Client: The target is a PaaX-like transcriptional repressor protein with a central Cas2-like domain, from Candidatus Doudnabacteria. Its sequence, possibly just one domain, is: MPKAAKWDGRWWAVLADIPVKDRVWADQFRVKVKTLGFYPLQRTVWFYPFDPRDEIDFVAEFYHVYRFVTVIRVDKLNENDRQTLQKYFRDQKII

The starting design is a 93-residue minibinder: MTFEEAVDEVMDSVKGRSRRIQRFVLVDMLDKNKDLVKAENPEEIAKVLEKIPDLDRPFGEEYVNKVENGEFDKEETKKHIKIVKEKIKKYDQ

What does the site look like?

Consultant: The structures and effects described here are a model's predictions, plausible but untested. The site is mostly helical, with a hydrophobic patch of target Phe58, Val59, Phe62 and Tyr63. The binder's second helix rests Phe24 on it, while binder Asp28 and Asp31 form salt bridges with target Lys32. A binder loop, Pro53 to Asp56, also covers target Phe62 and reaches target Trp25 and His64.

Client: Round 1 makes the binder mutations D28E, K32E and K51H. What happens?

Consultant: They are predicted to weaken binding, so the start remains the incumbent, our best design so far. Binder Glu28 keeps the bonds to target Lys32 and Tyr63, but Glu32 loses lysine's hydrogen bond to target Gln28. In the binder's third helix, His51 keeps a backbone hydrogen bond to that glutamine but stops packing against it and target Val24. Those losses may explain the decline.

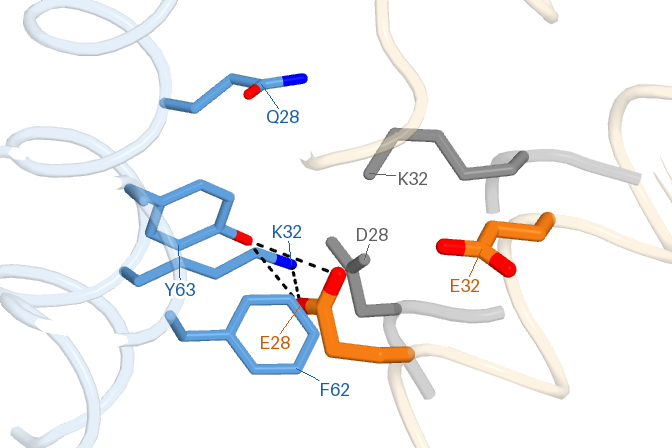
D28E and K32E, with old side chains gray, new ones orange, and target Gln28, Lys32, Phe62 and Tyr63 blue. Throughout, dashed lines are the polar contacts of just the one model drawn; the text counts only contacts that most of the models share.

Client: What about F24L with E62Y in round 2?

Consultant: The predicted effect is positive, and both are carried forward. Binder Leu24 leaves the hydrophobic patch, retaining target Lys32 and adding Leu36. Binder position 62, in the fourth helix, has no lasting target contact before or after. The contacts don't explain the gain.

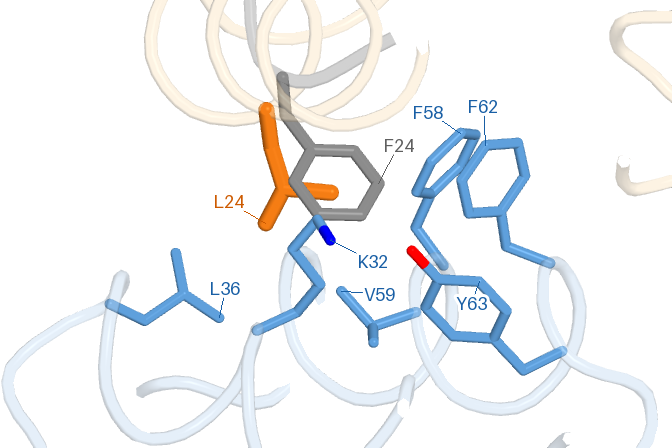
F24L with target Lys32, Leu36, Phe58, Val59, Phe62 and Tyr63.

Client: And round 3, I21K and K51M?

Consultant: The pair is predicted to be very damaging, leaving no reliable binding arrangement. Binder Ile21, in the second helix, lies against target Glu55 and Phe58. A charge may be poorly accommodated beside that ring, though Met51 could also contribute.

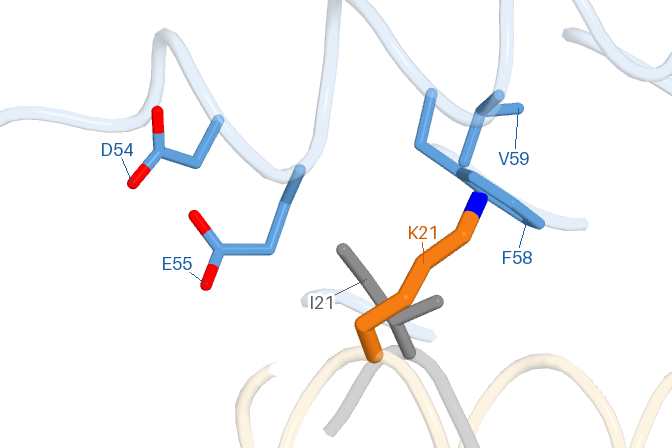
I21K overlaid on the earlier pose, with target Asp54, Glu55, Phe58 and Val59.

Client: Round 4 combines R20V and I21R. How does it fare?

Consultant: It is far inferior by the score, and its placement is uncertain. Valine cannot make binder Arg20's hydrogen bond to the backbone of target Leu36, and position 21 again trades a hydrophobic group for a long, charged one. Either could be responsible.

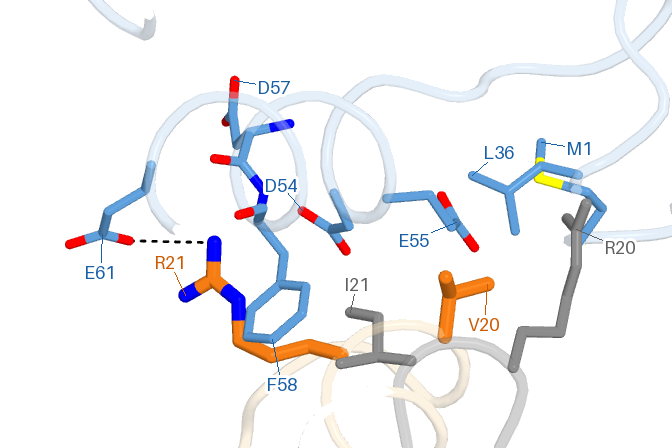
R20V and I21R with target Leu36, Asp54, Glu55 and Phe58.

Client: What do E50M and D54N do in round 5?

Consultant: They are predicted to be tolerated, with no real change, so the incumbent stays. Binder position 50 only grazes target Trp25 either way. Binder Asn54 sits more firmly against target His64 than aspartate does, without evident benefit.

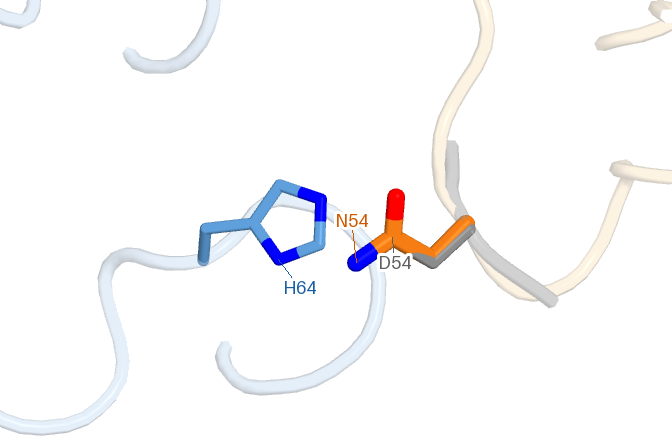
D54N with target His64.

Client: Round 6 brings L24Q and I52T. What is the result?

Consultant: They are predicted to impair binding severely, and no dependable pose emerges. Binder Leu24 contacts target Lys32 and Leu36, where a polar amide probably fits poorly. Binder Ile52 just brushes target Trp25, but it might help shape its own loop.

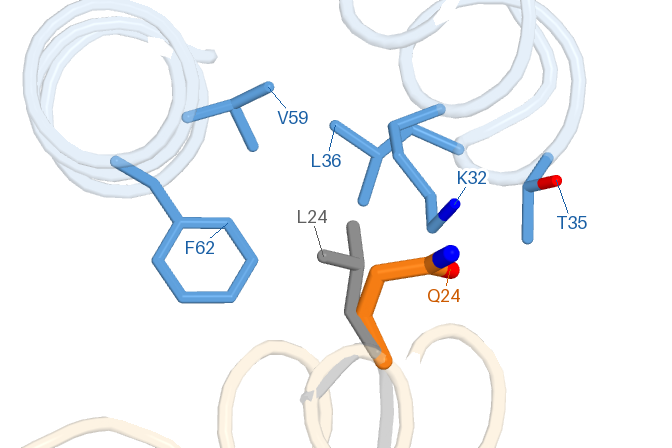
L24Q overlaid on the earlier pose, with target Lys32, Thr35, Leu36, Val59 and Phe62.

Client: And R20V with L55V in round 7?

Consultant: The predicted effect is strongly negative. Binder Val20 touches target Met1 and Glu55 in place of the hydrogen bond to Leu36, and binder Lys32 loses its bond to target Gln28. Binder Val55 meets target Phe58 and Phe62 as leucine does, though branching near the backbone might strain the loop.

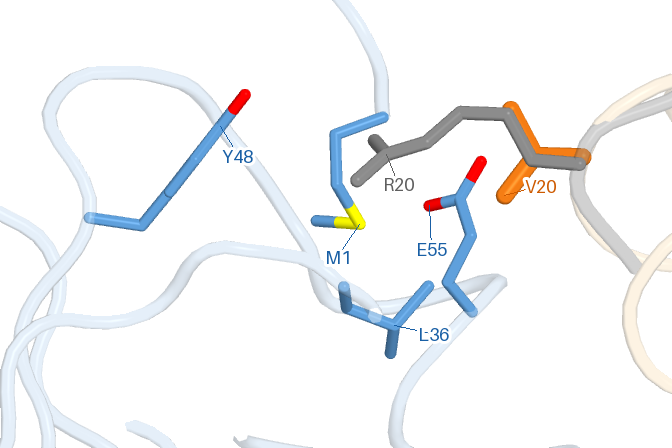
R20V with target Met1, Leu36, Tyr48 and Glu55.

Client: How does round 8 go, with D31Q and L55F?

Consultant: These mutations are predicted to weaken binding greatly. Neutral Gln31 on the binder gives up the salt bridge to target Lys32, which binder Phe55 now reaches alongside target Phe58 and Phe62. The binder shifts, and its Asp28 stops packing on target Phe62 and Tyr63. Both lost charge and added bulk are plausible causes.

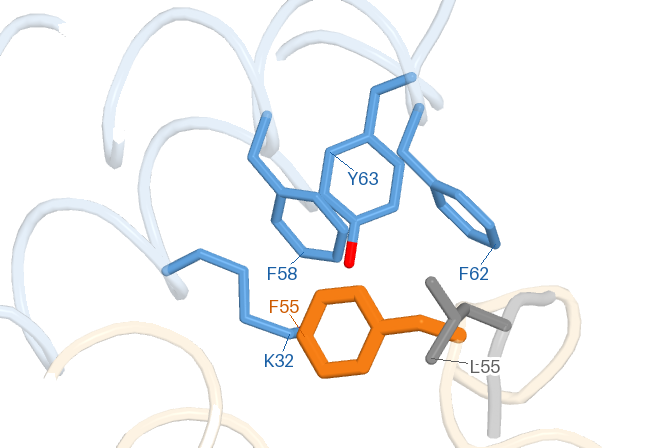
L55F, with the old binder overlaid on the new pose, and target Lys32, Phe58, Phe62 and Tyr63.

Client: What comes of L24I and K32R in round 9?

Consultant: By the score, the variant is far inferior. Binder Ile24 keeps leucine's partners and adds target Thr35, but binder Arg32 lacks the hydrogen bond to target Gln28, and binder Pro53 parts from target Tyr63. The losses may outweigh the new packing.

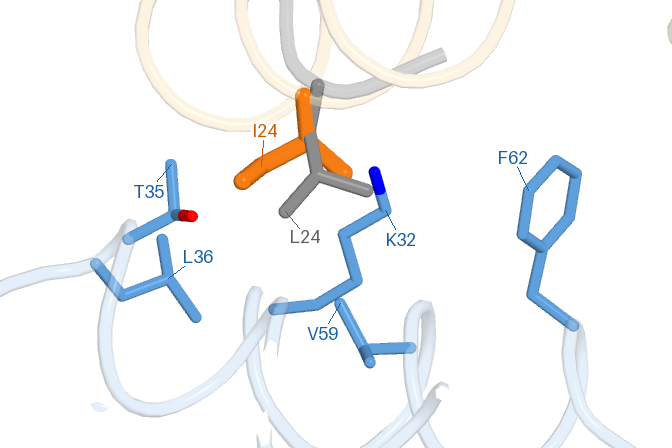
L24I with target Lys32, Thr35, Leu36, Val59 and Phe62.

Client: Round 10 pairs E50D with L55K. What is predicted?

Consultant: The predicted effect is about neutral, and neither is kept. Binder position 50 still only skims target Trp25. Binder Lys55 preserves the contacts with target Phe58 and Phe62, presumably because its flexible carbon chain stands in for leucine while the charge reaches water.

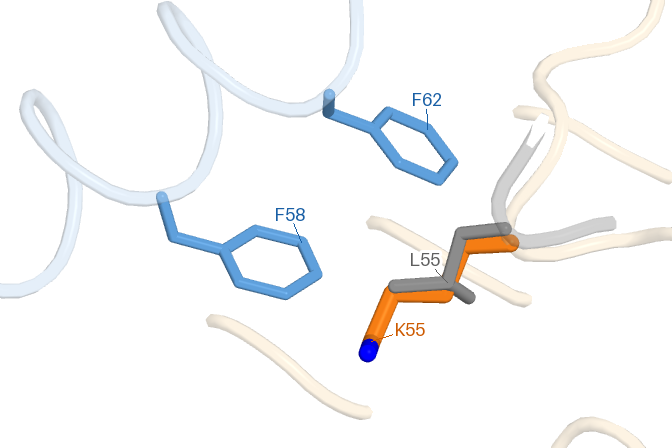
L55K with target Phe58 and Phe62.

Client: And round 11, L24F with D56L?

Consultant: This is predicted to strengthen binding, and it becomes the incumbent. The restored binder Phe24 again spans target Lys32, Phe58, Val59, Phe62 and Tyr63, while binder Arg20 switches from target Leu36 to a salt bridge with Glu55. Binder Leu56 lies on target Phe62 as aspartate does, but a hydrocarbon probably suits that ring better. Since removing Phe24 is also part of a gain in round 2, its return cannot simply take the credit.

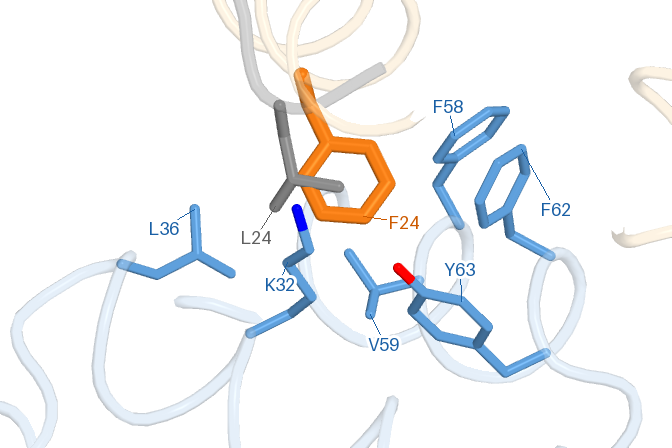
L24F with target Lys32, Leu36, Phe58, Val59, Phe62 and Tyr63.

Client: What about K32R and P53D in round 12?

Consultant: They are predicted to be highly damaging, with no trustworthy pose. Binder Pro53 nestles among target Trp25, Phe62 and Tyr63, so aspartate likely brings charge to an aromatic surface and loosens the loop. K32R also puts the bond to target Gln28 at risk.

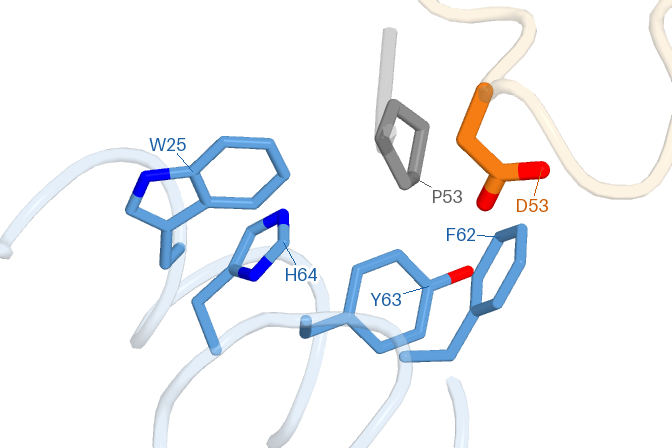
P53D with target Trp25, Phe62, Tyr63 and His64.

Client: Round 13 tries R20K and L55Y. How does that compare?

Consultant: It is far inferior to the incumbent by the score. Binder Lys20 pairs with target Asp54 as well as Glu55, and binder Tyr55 adds a hydrogen bond to target Lys32. However, the binder moves, taking its Phe24 off target Lys32, Phe62 and Tyr63. The new polar bonds seem a poor exchange for that central packing.

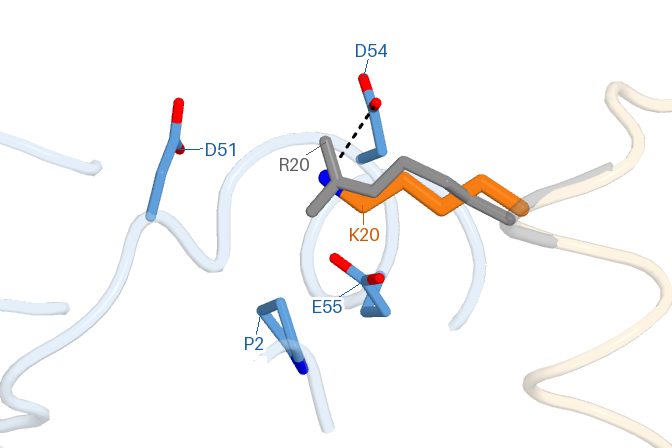
R20K, with the old binder overlaid on the new pose, and target Pro2, Asp51, Asp54 and Glu55.

Client: And L55T with L56Y in round 14?

Consultant: The predicted effect is sharply negative, and the binder cannot be placed with confidence. Both binder leucines cover target Phe62, with Leu55 also touching target Phe58. Threonine may be too short and polar, or tyrosine too bulky.

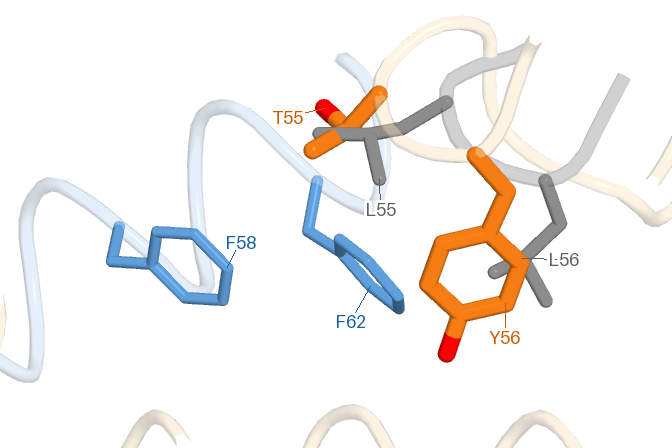
L55T and L56Y with target Phe58 and Phe62.

Client: Round 15 has R17E, I21A and I81M. What happens?

Consultant: Together they are predicted to be advantageous, and all three enter the incumbent. Binder Glu17, in a loop, and Ala21 both retain contact with target Phe58, while binder Val14 and Leu55 lose it. Binder position 81, in the fifth helix, has no persistent target contact either way. The contacts offer no clear reason for the gain, but position 21 evidently need not be large.

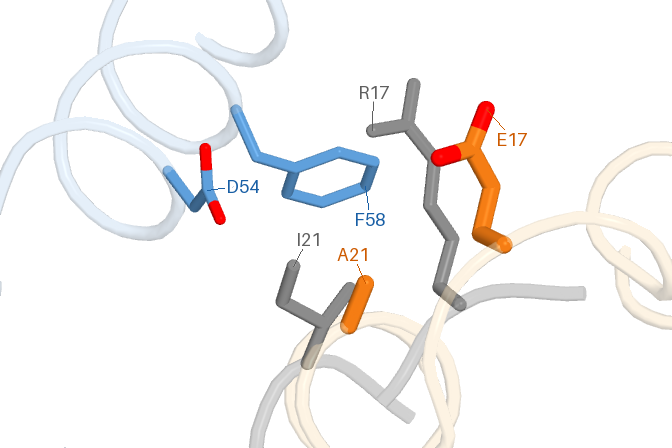
I21A and R17E with target Asp54 and Phe58.

Client: What do I52G, P53Y and L56G do in round 16?

Consultant: They are predicted to impair binding greatly, leaving the pose unresolved. The binder loses the proline that fits target Trp25, Phe62 and Tyr63, and a leucine that covers Phe62. Adding two glycines while removing proline probably also makes the loop too mobile.

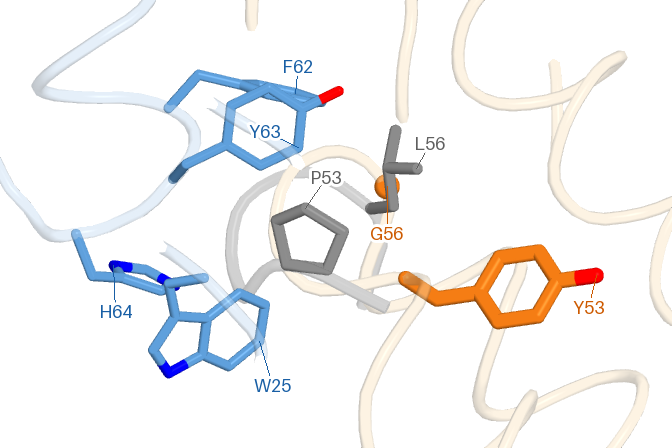
P53Y and L56G overlaid on the earlier pose, with target Trp25, Phe62, Tyr63 and His64.

Client: And round 17, with D31Y, K51R and L55F?

Consultant: This set is predicted to be very damaging, and it yields no convincing complex. It removes binder Asp31's charge opposite target Lys32, alters the lysine lying against target Val24 and Gln28, and again puts a ring at binder position 55. Their shares cannot be separated.

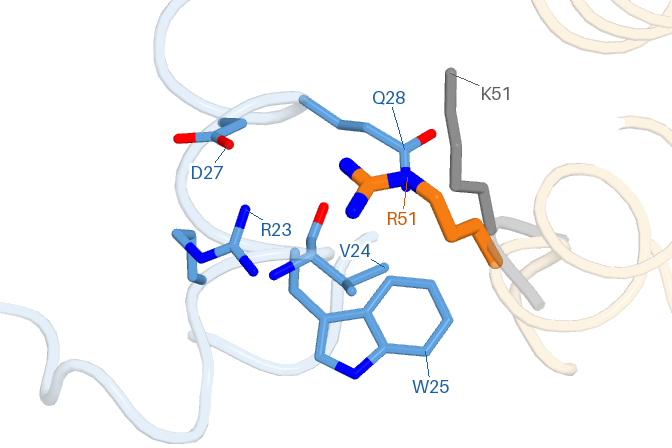
K51R overlaid on the earlier pose, with target Arg23, Val24, Trp25, Asp27 and Gln28.

Client: Round 18 combines F24Y, D31Y and K32R. What is the outcome?

Consultant: Binding is predicted to weaken severely, with no settled placement. Binder Tyr24 would bring a hydroxyl into the hydrophobic patch, while the other mutations replace partners of target Lys32 and Gln28. Any of these could be costly.

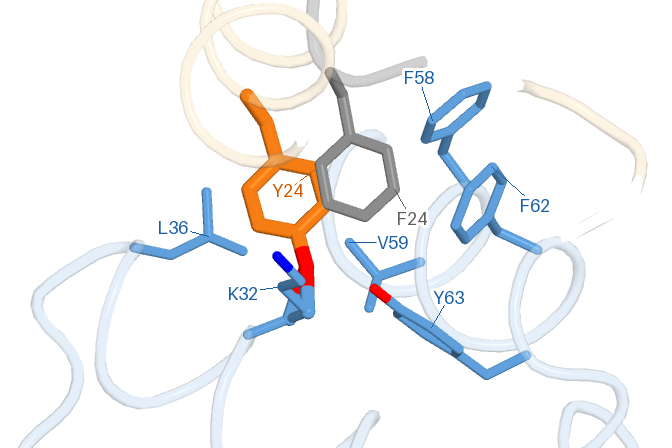
F24Y with target Lys32, Leu36, Phe58, Val59, Phe62 and Tyr63.

Client: How about E17Q and K51E in round 19?

Consultant: The predicted effect is strongly negative, so the incumbent stands. Binder Gln17 still touches target Phe58. Binder Glu51 keeps the contact with target Val24 and the backbone hydrogen bond to Gln28, but no longer packs against that glutamine. So small a change hardly explains the drop, though the charge reversal may matter.

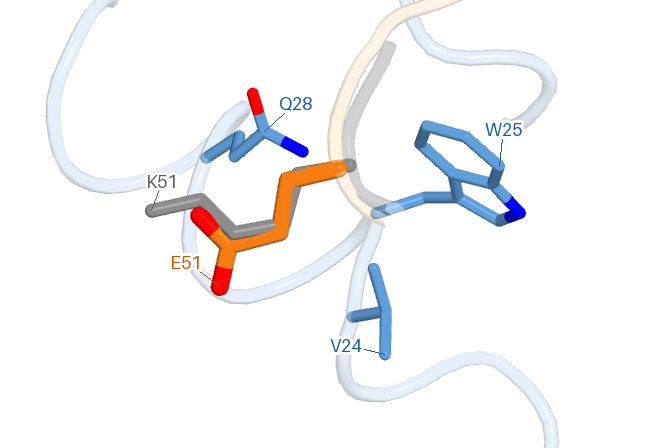
K51E with target Val24, Trp25 and Gln28.

Client: Which design is best overall?

Consultant: The one from round 15, which is far superior to the start by the score and has a confidently predicted interface. It carries R17E, I21A, D56L, E62Y and I81M, with position 24 back to phenylalanine.

Its sequence is: MTFEEAVDEVMDSVKGESRRAQRFVLVDMLDKNKDLVKAENPEEIAKVLEKIPDLLRPFGEYYVNKVENGEFDKEETKKHMKIVKEKIKKYDQ

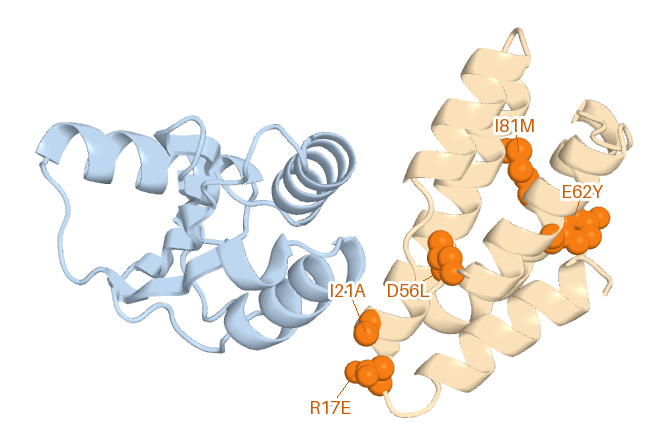
The whole final complex, with the target pale blue, the binder pale orange, and side chains that differ from the start as orange spheres.

Client: So what does this target want from a binder?

Consultant: The predictions favor hydrophobic cover for target Phe58, Phe62 and Tyr63, edged by polar bonds. Every round changes several residues, so individual preferences are inferences.

In the binder's second helix, they favor phenylalanine or leucine at 24, with Val25 and a nonpolar residue at 21, where alanine suffices, against target Phe58. Around that core, binder Arg20 pairs with target Glu55, binder Asp28 with target Tyr63, binder Asp31 with target Lys32, and binder Lys32 and Lys51 with target Gln28. In the binder's loop, they favor proline at 53, leucine at 56, and leucine or lysine at 55, all against target Phe62. Binder positions 50 and 54 look more forgiving.

The predictions argue against positive charge at binder position 21, polar groups at 24, aromatic or beta-branched residues at 55, and glycines in the loop. They also disfavor replacing binder Arg20, Asp31, Lys32, Lys51 or Pro53, even where the swap is only between lysine and arginine.